Researcher: The target is a cyclophilin-like domain-containing protein from Gammaproteobacteria: MTAQTKINIAIAGQNVHVALDDTPAARAFIAQLPLTLRFEDYGTTEKISYLPNKLTTEGEPPGYTPVTGDFSYYAPWGNIAVFLKDFSYSRGLVRLGHIESGLEVMNQKGEHEGIVTLLK

The starting nanobody, numbered sequentially along its chain, is: QVQLQESGGGLVQAGGSLRLSCAGSGRLSDMKNIAWFRQAPGKEREFVSSILIERDSTVYRDSVKGRFTIARDNAANAVYLQMNSLKPEDTAVYYCAAERVKYSFDYWGQGTQVTVSS

Co-folded model of the target and the binder:
């Protein structure tokens, strides 16, 4: 059994724990850590952060239908997307993982700076 | 409202270059994103490259990074895809598409064929 990779996003002394999928895109994201990312609101549906180095999406499905708590990457914009609500099928969207705890931290309005680190 | 037209496709030998153009009937600078997609026979349409208008930033599919360059020319109301070091696996119909709203590629061209022979 392969241990599931987890990350922490630290925002103003609060923590968001994300369980990552074992996929090429998620591994590419892990390879960039640690990161300091600025999360901003995009409508009421998601928090987004533009990655400084874009992820490979080779071998990933062409899109998928996200659910609340999904930690994803939207390839056409090059941004991390944290879904605060379910959303419709989106071409170019790649799931990286899912939030295990701390979604309410993300669900606070406004811009948040998060320090993203690999959990050991 | 906005009609997109691709041009510049054709037959080229492996290692060669082509430049695709996407012209719009309305102002492309009013879109959030202009992107290129491609579809090979029997495969799903896949993202290739995009240019975010407001941020003036570019995104590339990993398999084309370093070989393809997307650029816009506001005076010509066009977006270009310069394709260098072409490979047979780049063979596809290439589509220009535009997002006015994120996640909504509502405007598509009719496509231009690119064929790369070995």
């Amino acid at each position: 059994m392969t241990a599931q990779t987890k990350i922490n996003i630290a925002i103003a002394g609060q923590n968001v724990h994300v369980a990552l999928d074992d996929t090429p895109a998620a591994r590419a994201f892990i390879a960039q850590l640690p990161l300091t990312l600025r999360f901003e609101d995009y409508g009421t549906t998601e928090k987004i952060s533009y990655l400084p180095n874009k992820l490979t999406t080779e071998g990933e499905p062409p899109g998928y239908t996200p659910v609340t708590g999904d930690f994803s990457y939207y390839a056409p914009w090059g941004n991390i997307a944290v879904f605060l609500k379910d959303f419709s099928y989106s071409r170019g969207l790649v799931r990286l993982g899912h939030i295990e705890s701390g979604l309410e931290v993300m669900n606070q309005k406004g811009e948040h700076e998060g320090i993203v680190t690999l959990l050991k | 409202q906005v009609q997109l037209q691709e041009s510049g496709g054709g037959l080229v030998q492996a290692g060669g270059s082509l430049r695709l153009s996407c012209a719009g009937s309305g102002r492309l600078s009013d879109m959030k994103n202009i992107a290129w997609f491609r579809q090979a026979p029997g495969k799903e349409r896949e993202f290739v490259s995009s240019i975010l208008i407001e941020r003036d930033s570019t995104v590339y599919r990993d398999s084309v990074k370093g070989r393809f360059t997307i650029a816009r020319d506001n005076a010509a109301n066009a977006v270009y895809l310069q394709m260098n070091s072409l490979k047979p696996e780049d063979t596809a119909v290439y589509y220009c598409a535009a997002e006015r709203v994120k996640y909504s590629f509502d405007y598509w061209g009719q496509g231009t064929q690119v064929t790369v022979s070995s």

Modeller: All structures and binding effects here are computed rather than measured.

Researcher: Is the nanobody edit Y103H likely to strengthen binding?

Modeller: Yes, likely. In CDR3, Y103 hydrogen-bonds to target E46 and packs against E46, Y74, F87 and S90. Histidine keeps all that, adding a hydrogen bond to S90 and another from its backbone to Y74, while nanobody W108 meets target R91. The smaller polar ring seems to fit better. This mutant becomes the parent.

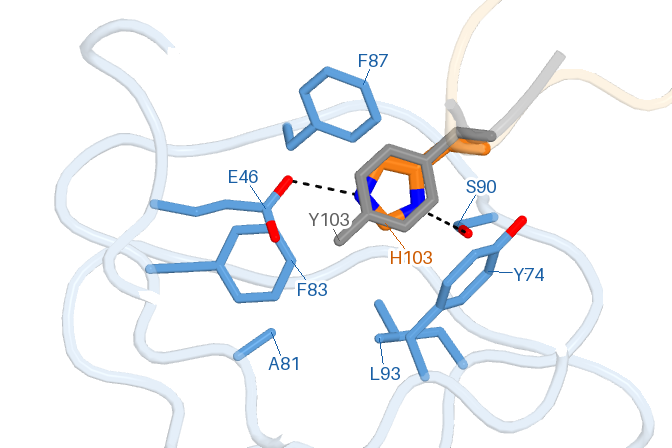
Y103H near target E46, Y74, F87 and S90, with the old side chain gray, the new one orange and target residues blue. The close-ups each come from a single predicted structure, whose polar contacts are dashed; the description keeps to bonds found in a majority of the models.

Researcher: Is the F105Y mutant a poorer predicted binder than the parent?

Modeller: Yes, far poorer. F105, in CDR3, rests against target P76, and with tyrosine there is no reliable pose. The added hydroxyl may be hard to accommodate at this nonpolar contact.

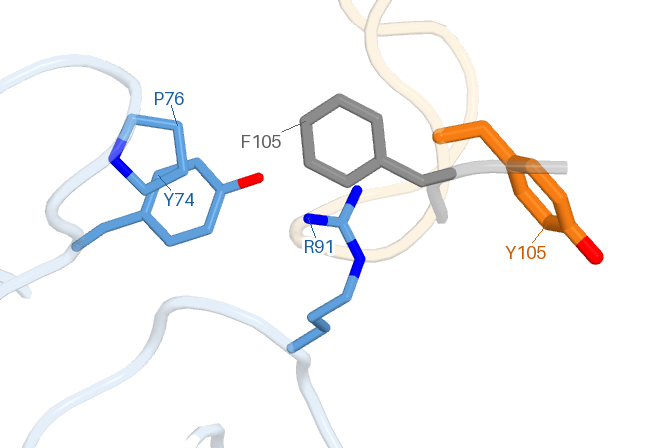
F105Y beside target Y74, P76 and R91.

Researcher: In the model, does L52P tighten or loosen the complex?

Modeller: It loosens it greatly, leaving the binding position uncertain. L52, in CDR2, packs against target W77. Proline has less reach and restricts the backbone, and either could spoil that fit.

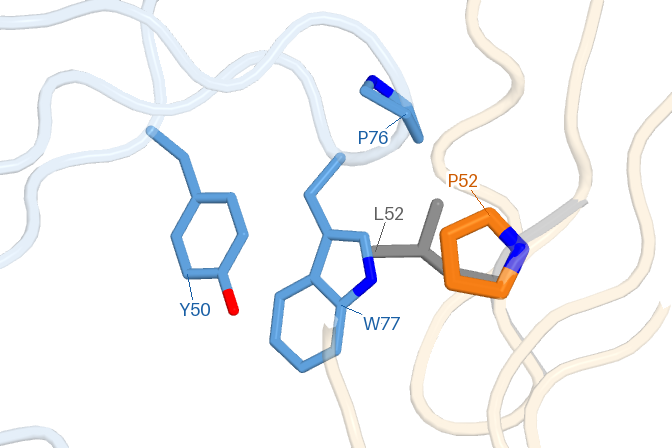
L52P laid onto the parent's pose, near target Y50, P76 and W77.

Researcher: Does R55V sacrifice predicted binding strength?

Modeller: Yes, it does. R55, in CDR2, lies against target Y50, which valine is apparently too short to reach. Nanobody E99 gains packing on target W77, but F37 loses target R91, and the hydrogen bonds from K102 to target N79 and from H103's backbone to target Y74 disappear.

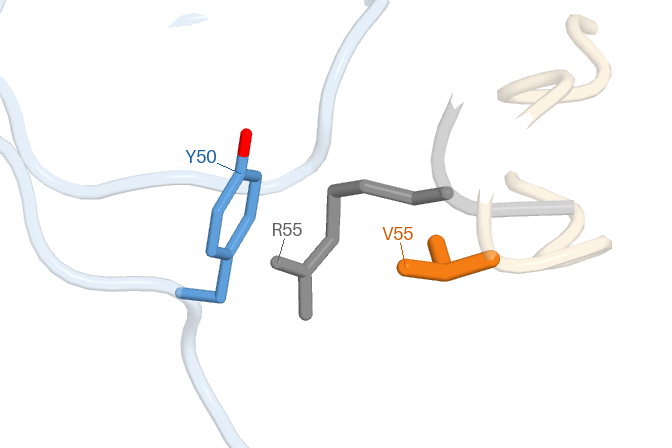
R55V beside target Y50.

Researcher: Would you class S50Y as affinity-enhancing, affinity-reducing or neutral?

Modeller: Strongly affinity-reducing, by prediction. S50, in CDR2, sits against target P76 and hydrogen-bonds to its backbone. Tyrosine yields no dependable complex, probably because its ring crowds a close contact.

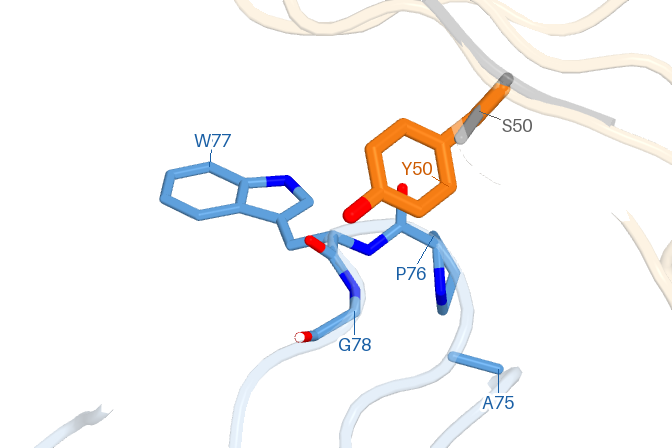
S50Y overlaid on the parent's pose, with target A75, P76, W77 and G78.

Researcher: After K102V, does predicted binding go down?

Modeller: Yes, sharply, and the model cannot settle on a pose. K102, in CDR3, packs against target Y42, Y74 and W77, forms a salt bridge with E46 and hydrogen-bonds to N79. Lysine offers a long hydrocarbon stem to the rings and a charged tip to the polar groups. Valine has neither the length nor the charge.

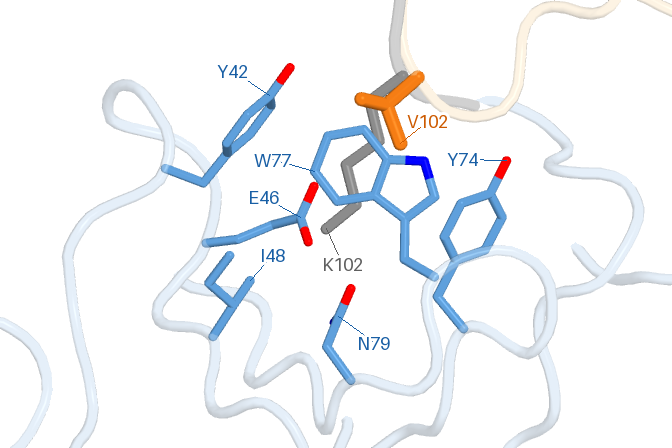
K102V placed on the parent's pose, among target Y42, E46, Y74, W77 and N79.

Researcher: Are D30N and S57V together likely to strengthen binding?

Modeller: Yes, likely. Neither position 30 in CDR1 nor 57 in CDR2 touches the target consistently, before or after. The contacts don't explain the gain, and neither edit can be credited alone. Both carry forward into the new parent.

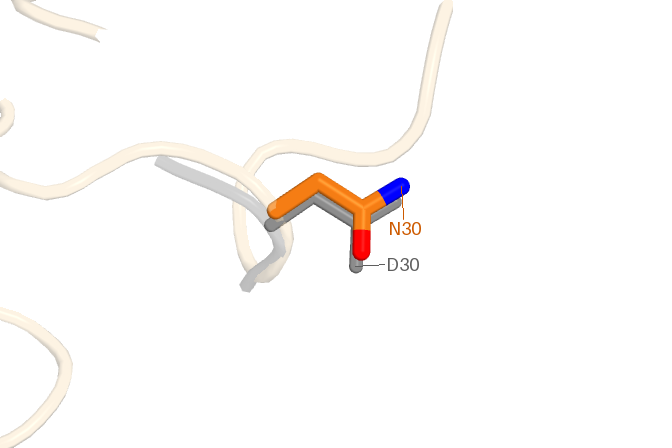
D30N, with no target residue close enough to be drawn.

Researcher: On this parent, does R55V give a poorer predicted binder?

Modeller: Yes, far poorer. R55 still lies against target Y50 in the parent, and this time the valine mutant has no trustworthy pose. Arginine's flat, charged end suits an aromatic ring, which may help anchor CDR2.

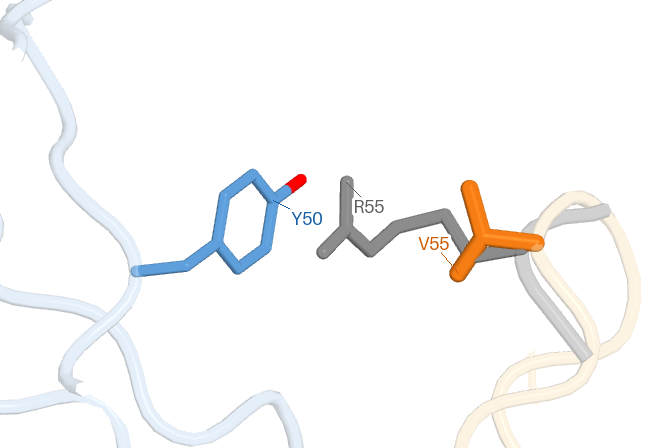
R55V superimposed on the parent's pose, near target Y50.

Researcher: Does H103N tighten or loosen the modelled complex?

Modeller: It loosens it severely, with no clear placement on the target. Asparagine can form hydrogen bonds, as H103 does with target E46 and S90, but has no ring to set against Y74 and F87. Polarity alone appears insufficient.

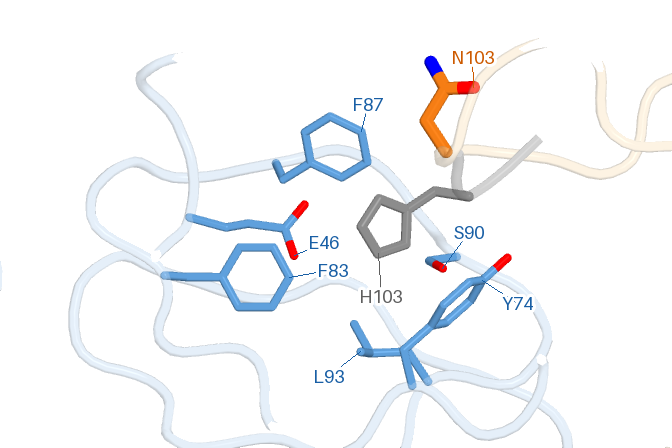
H103N laid onto the parent's pose, near target E46, Y74, F87 and S90.

Researcher: Do L52V and E99Y together sacrifice predicted strength?

Modeller: Yes, a great deal, and the pose becomes unreliable. Valine shortens the side chain packed against target W77. Tyrosine puts a bulky ring in place of the CDR3 carboxylate that hydrogen-bonds to target Y74 and W77. Either could be responsible.

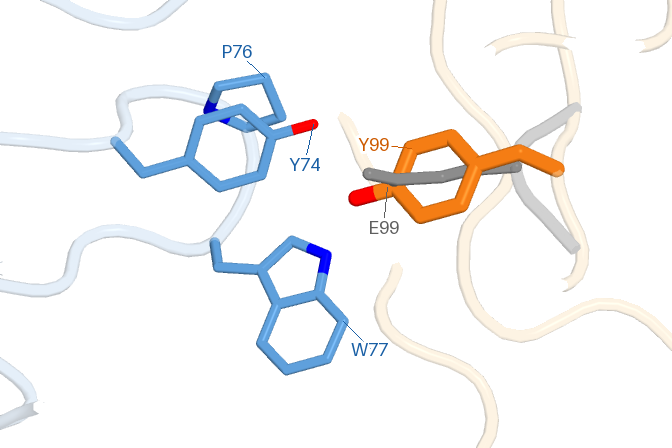
E99Y overlaid on the parent's pose, with target Y74, P76 and W77.

Researcher: How does the model class S50T: enhancing, reducing or neutral?

Modeller: Strongly affinity-reducing, without a convincing complex. Threonine keeps a hydroxyl like the one serine offers to the backbone of target P76, but adds a methyl branch. Together with S50Y, this suggests very little spare room.

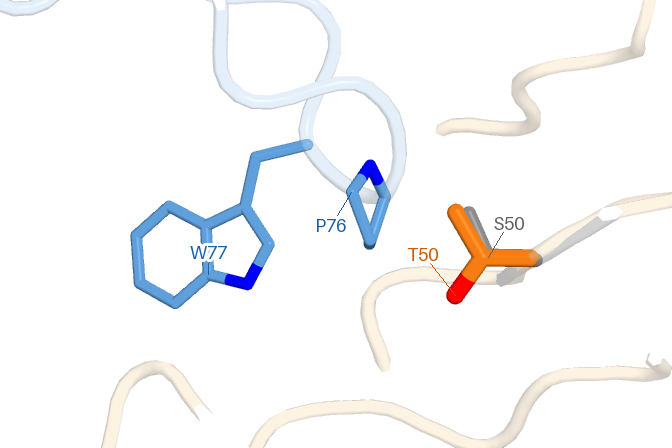
S50T placed on the parent's pose, beside target P76 and W77.

Researcher: With R55Y and F105R, is binding expected to go down?

Modeller: Yes, steeply, and no dependable pose remains. The pair replaces the arginine against target Y50 and brings a charge to the nonpolar contact with target P76. Their effects cannot be separated.

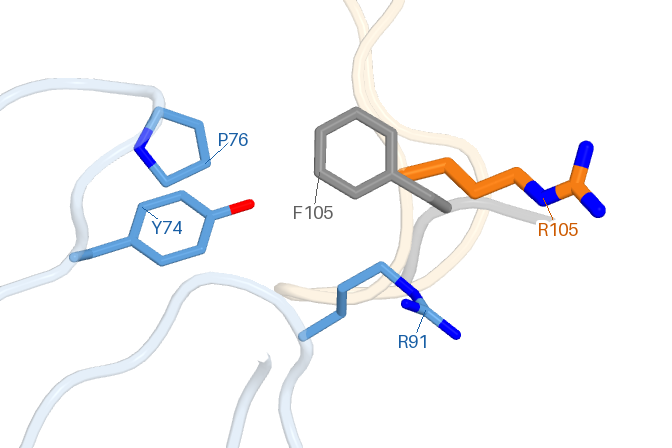
F105R near target Y74, P76 and R91.

Researcher: Is E99L with H103L likely to strengthen binding?

Modeller: No, it probably weakens it greatly, and the pose is uncertain. Leucine side chains cannot replace E99's hydrogen bonds to target Y74 and W77, or H103's to target E46 and S90. This patch seems to need polar partners despite its many rings, though the blame cannot be divided.

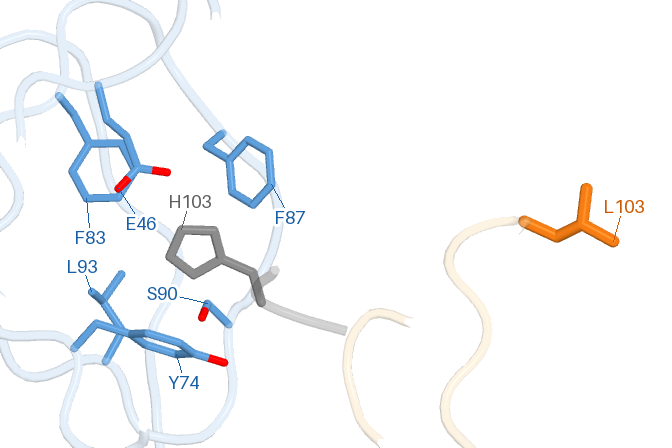
H103L superimposed on the parent's pose, among target E46, Y74, F87 and S90.

Researcher: Is the H103Y mutant a poorer predicted binder than the parent?

Modeller: Yes, much poorer. Tyrosine keeps the packing and the hydrogen bond to target E46, but loses the bond to S90 and the backbone bond to Y74. That mirrors Y103H and suggests those bonds matter.

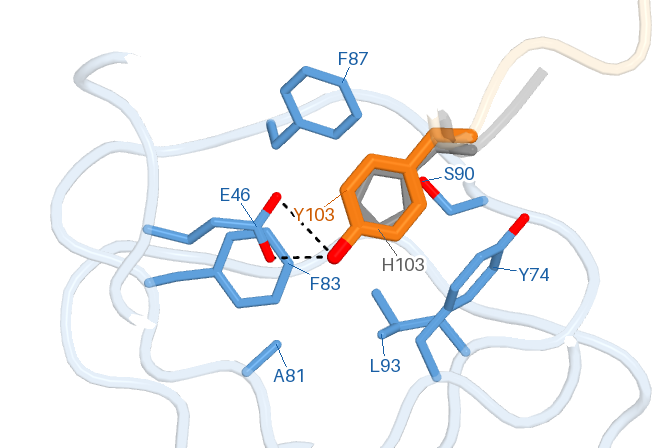
H103Y near target E46, Y74, F87 and S90.

Researcher: Does R55S tighten or loosen the modelled complex?

Modeller: It loosens it greatly. Serine makes no lasting contact with target Y50, and the nanobody shifts, so H103 no longer packs against target E46, nor W108 against target R91. Arginine's reach seems to steady the whole arrangement.

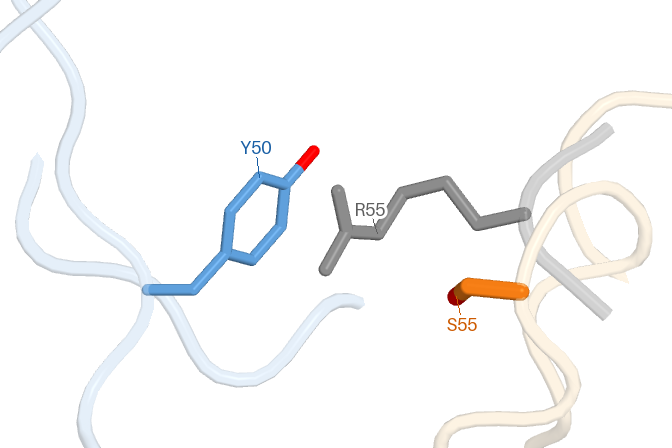
R55S beside target Y50.

Researcher: Does N33A sacrifice predicted binding strength?

Modeller: No, strength improves. N33, in CDR1, hydrogen-bonds to the backbone of target P76, whereas alanine only grazes W77. The contacts don't explain the gain, though a smaller side chain might ease crowding or avoid the cost of burying an amide. This mutant is now the parent.

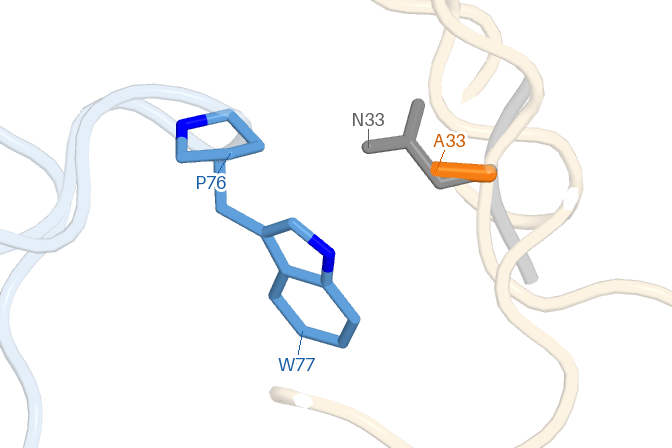
N33A beside target P76 and W77.

Researcher: Is L52R predicted to be affinity-enhancing, affinity-reducing or neutral?

Modeller: Affinity-reducing. Arginine still packs against target W77, adds packing and a hydrogen bond with target Y50, and nanobody R61 and S63 gain contacts with target E58. However, nanobody V59 loses W77. A snug hydrophobic fit around that tryptophan may be worth more than the additions.

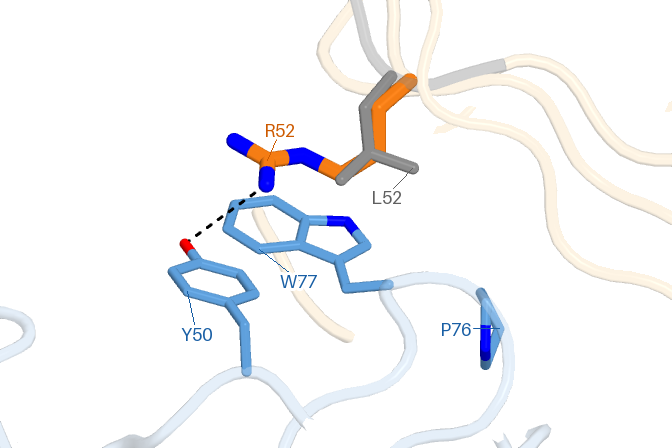
L52R near target Y50, P76 and W77.

Researcher: After L52S, does predicted binding go down?

Modeller: Yes, it does. Serine gives up target W77 and just brushes P76. Nanobody V59 again loses W77, and F47 loses target A75. New contacts from nanobody R61 and D62 around target T56 and E58 apparently cannot compensate.

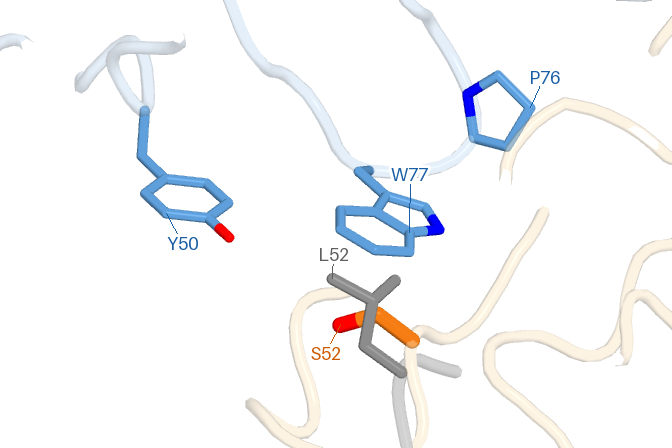
L52S near target Y50, P76 and W77.

Researcher: Are V57S and H103Y together likely to strengthen binding?

Modeller: No, they probably weaken it. Position 57 has no regular target contact either way. Tyrosine keeps the backbone bond to target Y74 this time but again lacks the bond to S90. That fits the earlier preference for histidine, although V57S's share is unknown.

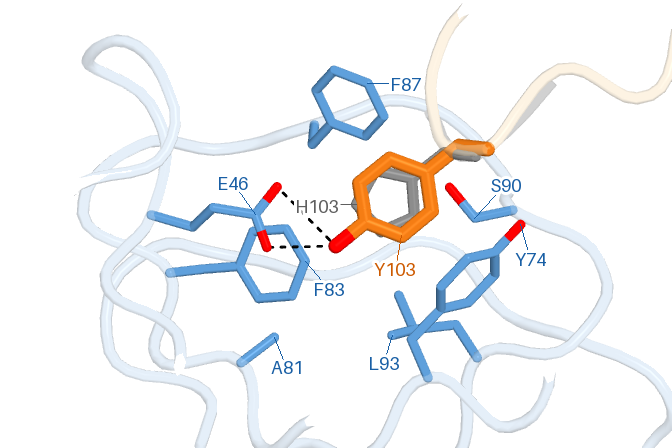
H103Y among target E46, Y74, F87 and S90.

Researcher: Which design is best overall?

Modeller: The one carrying D30N, N33A, S57V and Y103H. It has a confidently modelled interface and is predicted to bind far better than the start: QVQLQESGGGLVQAGGSLRLSCAGSGRLSNMKAIAWFRQAPGKEREFVSSILIERDVTVYRDSVKGRFTIARDNAANAVYLQMNSLKPEDTAVYYCAAERVKHSFDYWGQGTQVTVSS

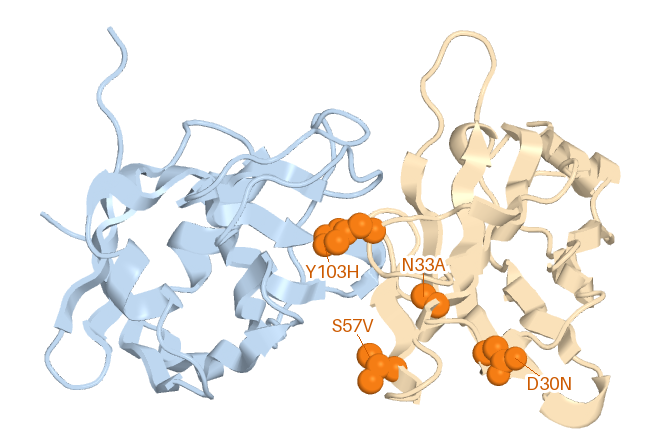
The final complex, with the target pale blue, the nanobody pale orange and side chains that differ from the start as orange spheres.

Researcher: What does this target want from a binder?

Modeller: The predictions favor a close fit around target Y74, P76 and W77, with polar partners for target E46 and S90. In CDR3, that means a long, positive lysine at 102, histidine's small hydrogen-bonding ring at 103 and a nonpolar phenylalanine at 105. Glutamate at 99 supplies hydrogen bonds, though it is only ever changed alongside another residue.

In CDR2, they favor a small serine at 50, leucine at 52 against target W77 and arginine at 55 reaching target Y50. Alanine is preferred to asparagine at 33, and N30 and V57 help as a pair. Framework contacts with target E58, P62 and R91 extend the interface but are untested.

The predictions argue against adding bulk at 50, shortening 55 or 102, replacing leucine at 52, or adding a hydroxyl at 105. Hydrogen bonds alone are a poor guide: L52R gains one and fares worse, while N33A gives one up and fares better.